Designing an antibody Fv against a bacterial helix-turn-helix protein

An arginine on one of the target's helices sits at the centre of this site, its charged tip paired with an antibody glutamate and its long stem flanked by greasy side chains. The target is a bacterial helix-turn-helix domain-containing protein, possibly just one domain of it. Every structure and binding effect here is computed, not measured.

Target: EEEAVTLRSLRRRAGVLMREAAEALGVGTSTYCDVETRRQRLPKRWIPILSERFGVTSDDLHRLPDERSPKKEGGGAPE

Starting design: VH: DVQLVESGGGLVQPGGSLRLSCTVSGITFSGYLHTWVRQAPGKGLEYIGYINSASWIKYADSVKGRFTISKDTSKNTVYLQMNSLRAEDTAVYYCAREKILGFYLELWGQGTLVTVSS VL: DIQMTQSPSTLSASVGDRVTITCQSSQNIYSTSYFSWYQQKPGKAPKLLIYWASRLQSGVPSRFSGSGSGTEFTLTISSLQPDDFATYYCAGLYNPSSWTFGQGTKLEIK

Computed backbone of the complex, before any changes:
Amino acid sequence: EEEAVTLRSLRRRAGVLMREAAEALGVGTSTYCDVETRRQRLPKRWIPILSERFGVTSDDLHRLPDERSPKKEGGGAPE
Amino acid sequence: DVQLVESGGGLVQPGGSLRLSCTVSGITFSGYLHTWVRQAPGKGLEYIGYINSASWIKYADSVKGRFTISKDTSKNTVYLQMNSLRAEDTAVYYCAREKILGFYLELWGQGTLVTVSS
Amino acid sequence: DIQMTQSPSTLSASVGDRVTITCQSSQNIYSTSYFSWYQQKPGKAPKLLIYWASRLQSGVPSRFSGSGSGTEFTLTISSLQPDDFATYYCAGLYNPSSWTFGQGTKLEIK
């Protein structure tokens, strides 16, 4: 089943590991993962950094779904 | 001057295998996706799959399980291993370089013809 | 699965004509960043014309323009020249993982 346009799918297509995204943002990998899984909202201050690192426009990132998802038990960051 | 050069095409029997190569001249291999696209004779363009700088790969459903993309960064080369070939796989196979920013195929090779026929 | 349908499939026009090629997707394209147009001449590889739906690639004449969003995109040639005889393809991503191409529009010069 095809994955929708998400922060994760944009990162993966760009070939960026979660650790690398977190490093570019100056945050812990778990903090980044919470945003990617939508346990937390995407901070506006991340958008210029992620735009450059993932090779997408700021508008593309602003268009991502912004509603939060419930935290999953044992949910992990794939790859 | 950056160029993509495909090679390895030829005639192969149904059920056979063939490996295509795409060699990138020039120095910039990182920061791009390398994408395979094919075109059957007289037909349009069909996406096959890509490999990115982290060696993550995605395939079109039509080739999943039969085709494998890989790369050798030391040789600036991307490969397409094609197994269990069928007549409908007959096509000119292009490699293309996709610029990560903007999702467009900025540079294409000349193509290599694969003919699957008994 | 997403389909990209171009219209017309074949277009005959005279030098100097304004021509428009339409590409319709079966689902919304998430962003215009995911949409592009390609030109292919007989026996040659495709060449990028338009990226981000409306931006001209370097070296593409200004008579080419693109527009659109959502499910409908257009390529316009404002004054057709003999060098524009080719087949034109739209392409887009409904998700970051796979490309879909239109079936092509063959532009024939009268």

That arginine is Arg13, and its partner is H:Glu98. H: and L: mark the binder's heavy and light chains, each numbered sequentially; residues without a prefix belong to the target. Each variant is built on and compared with the current lead, initially the starting design.

Problem: H:Phe103 in CDR-H3 rests against Arg13 and Val56, while L:Asn95 in CDR-L3 grazes Glu3 and Val5. Could H:F103Y with L:N95F boost affinity?

Solution: No, predicted binding falls. The variant has no reliable pose, so contacts cannot show which edit is responsible.

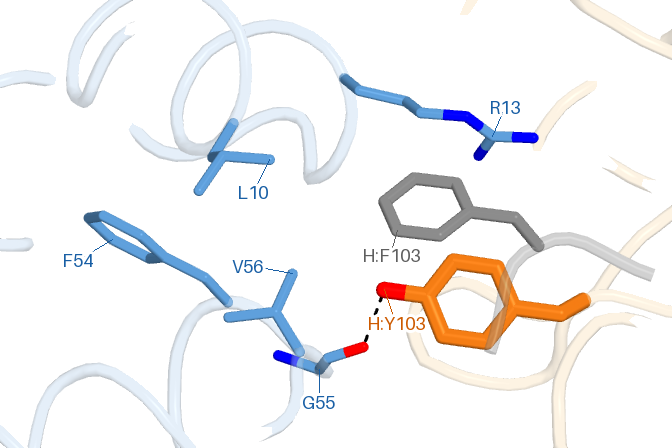
H:F103Y near Arg13 and Val56, with the old side chain gray, the new one orange and target residues blue. The close-ups each come from a single predicted structure, whose polar contacts are dashed; only those that persist from model to model count as bonds in the text.

Problem: At the same positions, could H:F103M with L:N95D weaken the interaction?

Solution: Yes, it is predicted to, and the pose is uncertain. Methionine gives up a flat ring and aspartate brings negative charge near Glu3; either might hurt.

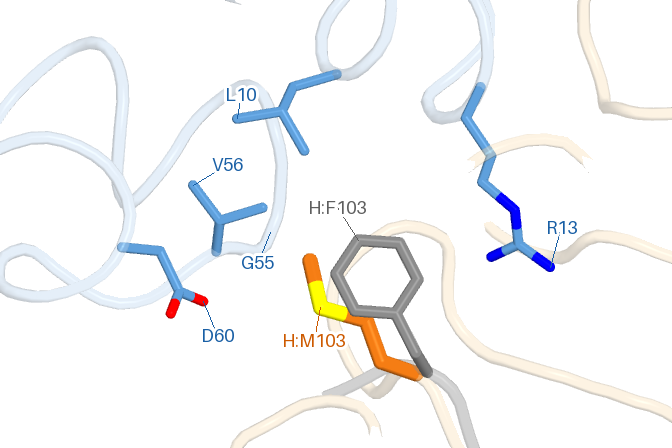
H:F103M near Arg13 and Val56, with the variant laid onto the earlier pose.

Problem: H:Gly102 just brushes Gly55, and its neighbour H:Phe103 lies against Arg13 and Val56. How is binding affected by H:G102F with H:F103L?

Solution: Negatively, by prediction, with no dependable pose. A ring replacing glycine may crowd the loop, or leucine may cover the target less well.

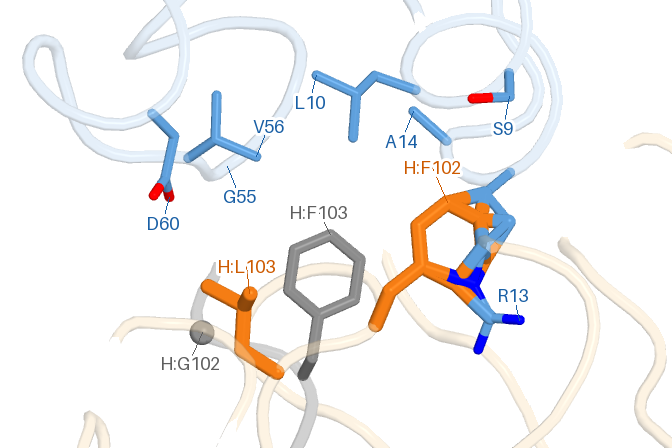
H:G102F and H:F103L near Arg13, Gly55 and Val56.

Problem: H:Leu33 in CDR-H1 and L:Leu93 in CDR-L3 flank Arg13, and H:Asn52 in CDR-H2 hydrogen-bonds to the Arg12 backbone. Does binding get worse or better with H:L33I, H:N52Y and L:L93F?

Solution: Worse, the prediction suggests. The model cannot place this variant with confidence. Two new rings may overcrowd the helix, and tyrosine probably cannot reproduce asparagine's short-reach bond.

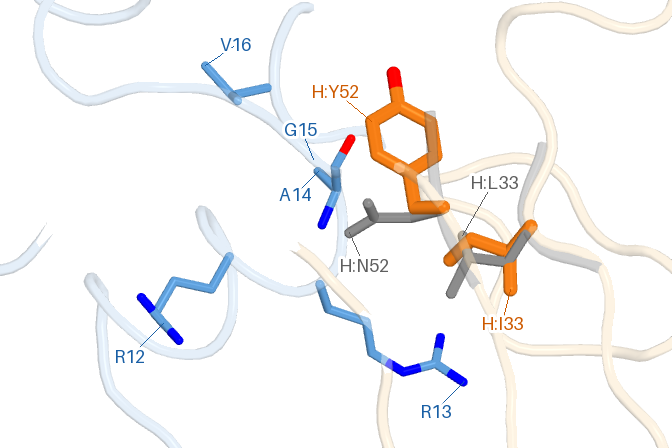
H:N52Y and H:L33I near Arg12 and Arg13, with the variant laid onto the earlier pose.

Problem: H:Phe103 contacts Arg13 and Val56, and L:Tyr34 in CDR-L1 skims Val5, Leu10 and Asp60. Is it true that H:F103Y with L:Y34F binds more poorly than the current lead?

Solution: No, it is predicted to bind more strongly, and both edits are kept. Each new ring touches what the old one did, so contacts do not explain the gain. H:F103Y fared badly alongside L:N95F, which suggests that context matters.

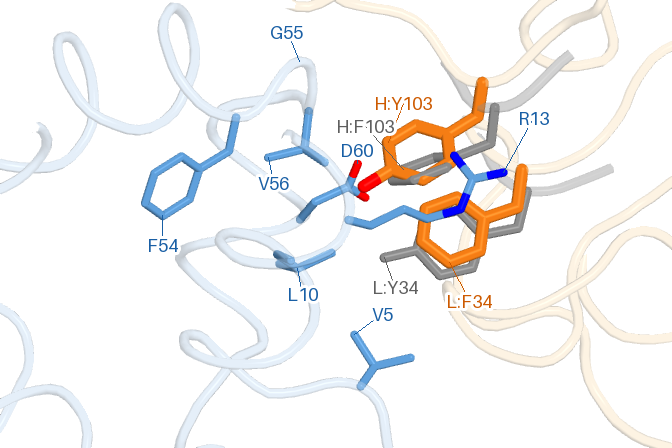
H:F103Y and L:Y34F near Val5, Leu10, Arg13, Val56 and Asp60.

Problem: L:Ser31 and L:Ser33 in CDR-L1 hydrogen-bond to Asp60. L:Pro96 in CDR-L3 sits against Val5, Ser9 and Arg13, bonding to the arginine through its own backbone. Do L:S31N, L:S33N and L:P96S push affinity up or down?

Solution: Down, and sharply, in the prediction. No trustworthy pose emerges. Asparagines may be too long for the serines' bonds, and losing proline may loosen its loop.

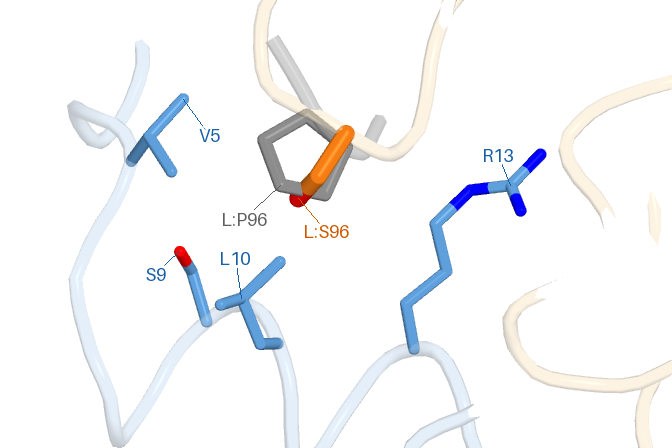
L:P96S near Val5, Ser9 and Arg13, with the variant laid onto the earlier pose.

Problem: L:Tyr30 in CDR-L1 lies across Val5, Asp60 and Arg63 and hydrogen-bonds to the Asp60 backbone. Could L:Y30E boost binding?

Solution: No, it is predicted to reduce binding greatly, and the pose becomes uncertain. Although Arg63 is nearby, glutamate probably cannot replace the ring's broad surface and may repel Asp60.

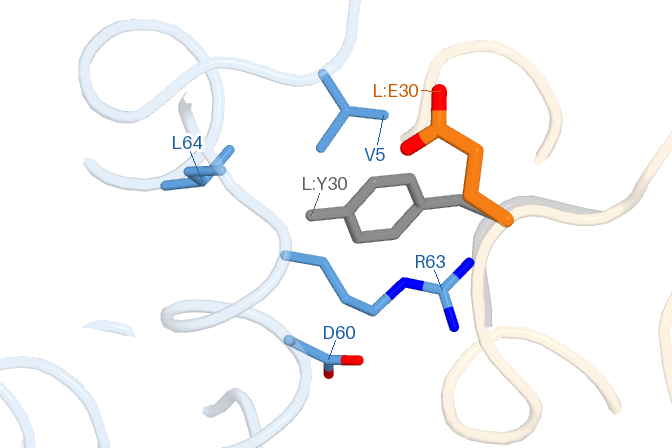
L:Y30E near Val5, Asp60 and Arg63, with the variant laid onto the earlier pose.

Problem: H:Leu101 in CDR-H3 rests on Gly55. In CDR-L3, L:Asn95 grazes Glu2, Glu3 and Val5, and L:Ser97 grazes Arg13. Could H:L101F, L:N95F and L:S97L weaken the interaction?

Solution: Unlikely; they are expected to strengthen it greatly, and all three are carried forward. H:Phe101 reaches Leu10, Arg11, Ala14, Val16, Arg53 and Phe54. L:Phe95 meets Glu3, while L:Leu97 lies against Leu10 and Arg13, bonding to the latter through its own backbone. H:Tyr103 leaves Arg13 and bonds to the Phe54 backbone, and L:Ser33 releases Asp60. Burying more greasy surface probably helps, though this variant cannot divide the credit.

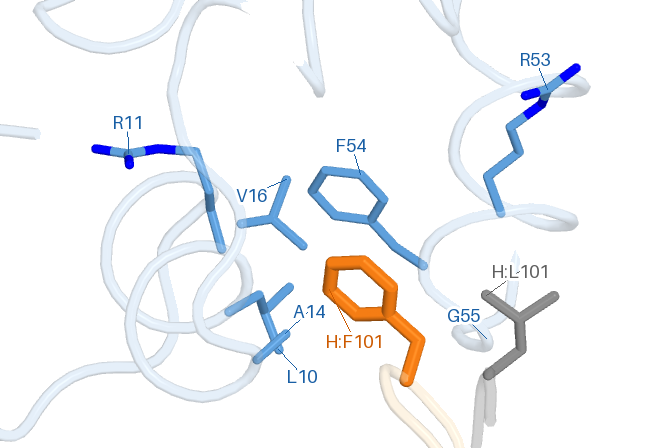
H:L101F near Leu10, Ala14, Val16 and Phe54, with the old binder laid onto the new pose.

Problem: H:Phe101 occupies the patch around Ala14, Val16 and Phe54, L:Leu93 touches Arg13, and L:Pro96 now only brushes Glu2. How is binding affected by H:F101L, L:L93Y and L:P96V?

Solution: Very negatively, the prediction says. The pose shifts and H:Leu101 reaches only Gly55. L:Tyr93 still meets Arg13, and L:Val96 grazes Glu2 and Glu3. H:Tyr50 loses Arg13, and H:Asn52 loses Ala14 and Gly15. The vacated patch is a plausible cause.

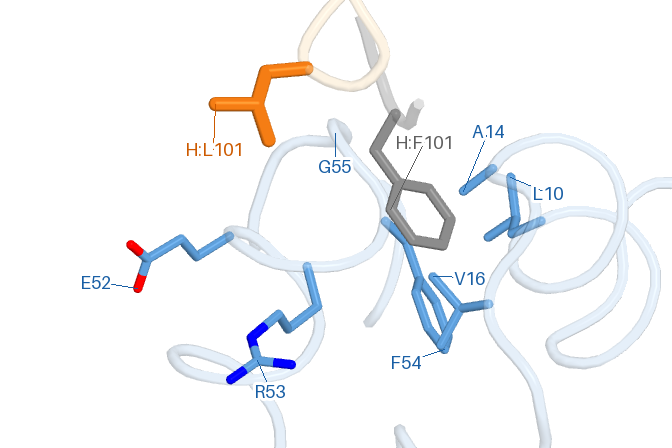
H:F101L near Ala14, Val16, Phe54 and Gly55.

Problem: H:Tyr103 covers Leu10, Gly55 and Val56 and bonds to the Phe54 backbone, while L:Trp52 in CDR-L2 skims Gly55. Does binding get worse or better with H:Y103H and L:W52S?

Solution: Much worse, as modelled. H:His103 keeps Val56 and bonds to the Gly55 backbone instead, but misses Leu10. L:Ser52 makes no lasting contact, and H:Phe101 slips off Arg11 and Ala14. The smaller, more polar pair may support CDR-H3 less well.

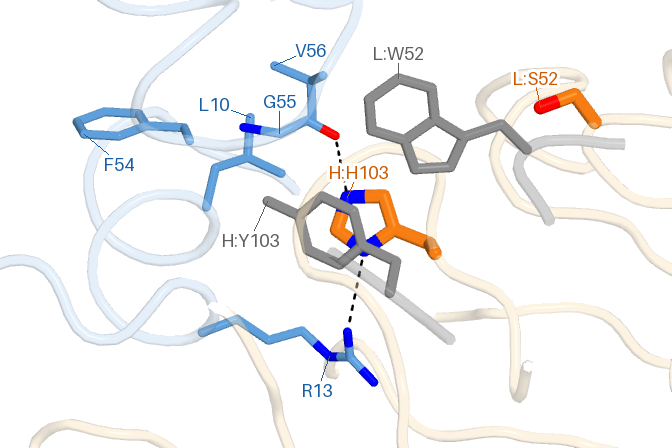
H:Y103H and L:W52S near Leu10, Phe54, Gly55 and Val56.

Problem: H:Asn52 bonds to the Arg12 and Arg13 backbone and touches Ala14 and Gly15. H:Ile100 rests on Ala14, and H:Phe101 fills the patch beside it. Is it true that H:N52V, H:I100N and H:F101G together bind more poorly than the current lead?

Solution: Yes, according to the prediction. H:Asn100 keeps Ala14, but valine's side chain cannot hydrogen-bond, and H:Val52 and H:Gly101 scarcely reach the target. A new bond from H:Tyr50 to Arg13 may cushion these losses.

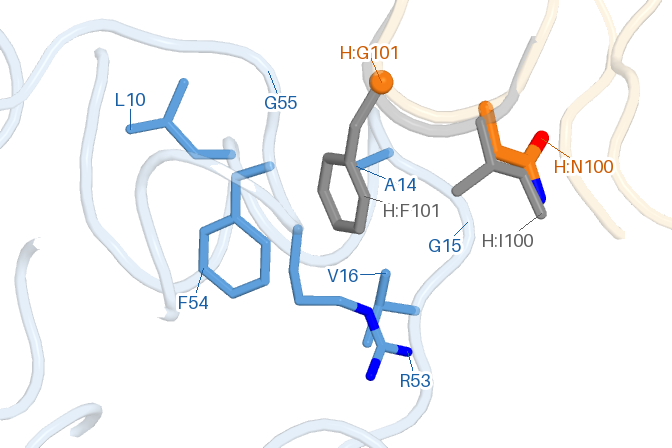
H:F101G and H:I100N near Ala14, Val16 and Phe54.

Problem: H:Leu33 and H:Tyr50 press against Arg13, and H:Ser53 in CDR-H2 bonds to the Ala14 and Gly15 backbone. Do H:L33F, H:Y50F and H:S53W push affinity up or down?

Solution: Far down, by prediction, with no reliable pose. Bulky rings at H:33 and H:53 may not fit so close to the target.

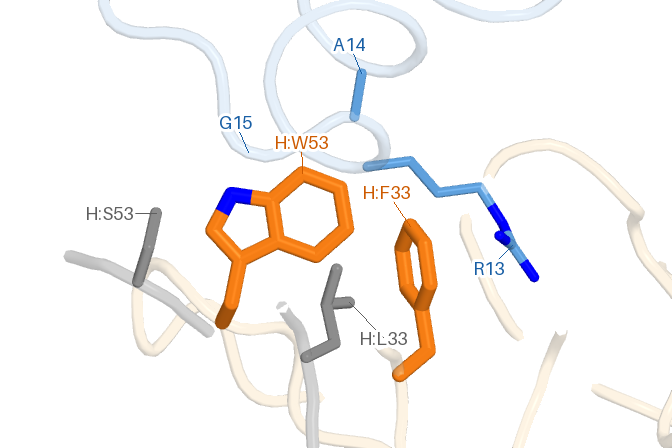
H:S53W and H:L33F near Arg13, Ala14 and Gly15.

Problem: H:Leu33 flanks Arg13, and H:Ala54 in CDR-H2 sits against Gly15. Could H:L33F with H:A54D boost binding?

Solution: No, predicted binding drops steeply, and the pose is again uncertain. H:L33F is shared with the previous variant, which makes it a suspect, but burying aspartate's charge against Gly15 could also be costly.

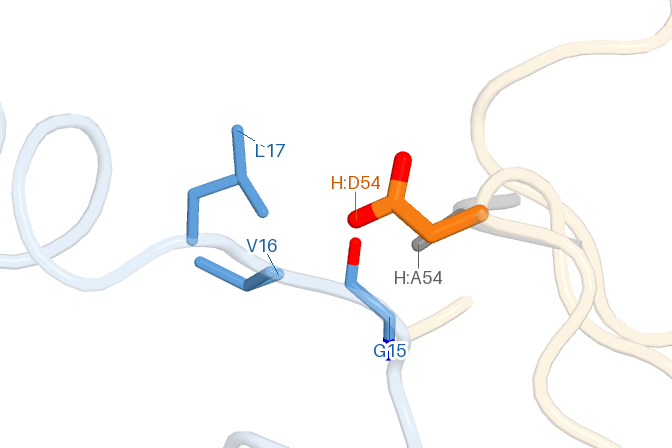
H:A54D near Gly15, Val16 and Leu17, with the variant laid onto the earlier pose.

Problem: H:Ile100 in CDR-H3 leans on Ala14. Could H:I100P weaken the interaction?

Solution: Unlikely; it is expected to strengthen it, and the edit joins the current lead. Proline only grazes Ala14, while L:Pro96 gains Glu3 and H:Trp56 loses Leu17. These contacts hardly explain the gain; proline may instead hold the loop in a suitable shape.

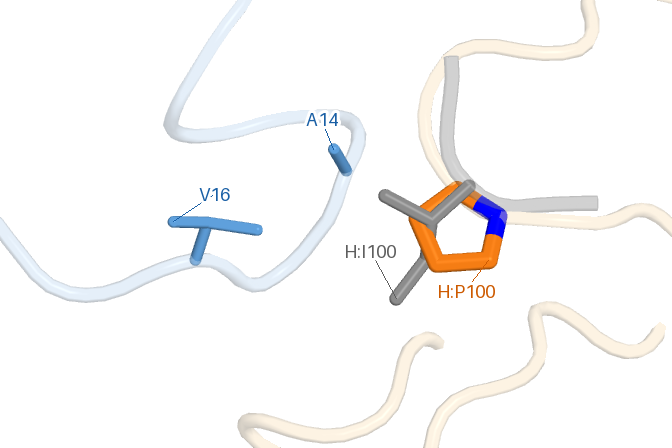
H:I100P near Ala14 and Val16.

Problem: H:Phe101 contacts Arg11, Ala14, Val16, Arg53 and Phe54. How is binding affected by H:F101L alone?

Solution: Negatively, and by a wide predicted margin. Leucine keeps only Arg53 and Phe54, while H:Tyr103 loses Leu10 and H:Asn52 loses Gly15. This edit isolates the ring's value, which probably lies in spanning from Phe54 to Ala14 and Val16.

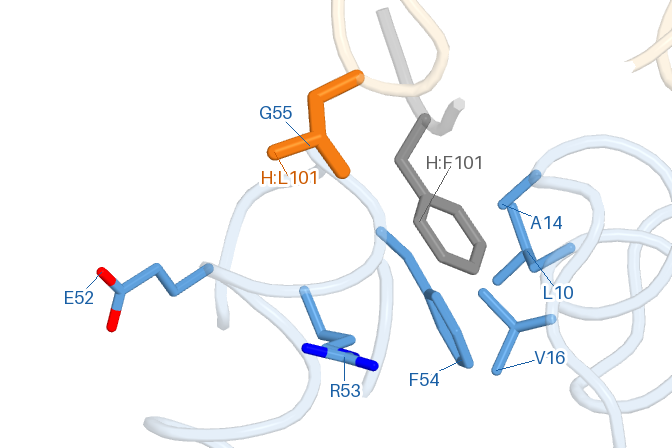
H:F101L near Ala14, Val16, Arg53 and Phe54.

The best design carries H:I100P, H:L101F, H:F103Y, L:Y34F, L:N95F and L:S97L. Its modelled interface is confident, and it is predicted to bind far better than the start.

Final design: VH: DVQLVESGGGLVQPGGSLRLSCTVSGITFSGYLHTWVRQAPGKGLEYIGYINSASWIKYADSVKGRFTISKDTSKNTVYLQMNSLRAEDTAVYYCAREKPFGYYLELWGQGTLVTVSS VL: DIQMTQSPSTLSASVGDRVTITCQSSQNIYSTSFFSWYQQKPGKAPKLLIYWASRLQSGVPSRFSGSGSGTEFTLTISSLQPDDFATYYCAGLYFPLSWTFGQGTKLEIK

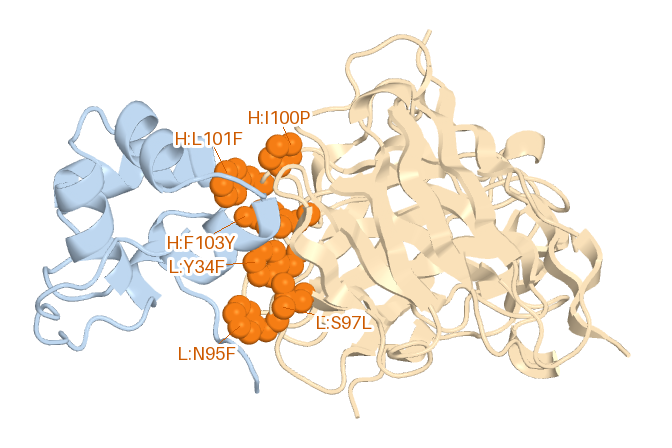
The final complex, with the target pale blue, the binder pale orange and side chains that differ from the start as orange spheres.

For this target, the predictions favor enclosing Arg13 with the charge of H:Glu98 and the packing of H:Leu33, H:Tyr50, L:Leu93 and L:Pro96. Single edits give the clearest support to phenylalanine at H:101 between Ala14, Val16 and Phe54, proline at H:100, and tyrosine at L:30 across Val5, Asp60 and Arg63. Evidence from combined edits favors tyrosine at H:103 by Leu10 and Val56, compact hydrogen-bonding residues at H:52 and H:53 against the target's backbone, and serine at L:31 beside Asp60.

The predictions argue against shrinking H:101 or putting glutamate at L:30. More tentatively, they discourage smaller side chains at H:103, added bulk at H:33, H:52 or H:53, and negative charge at H:54.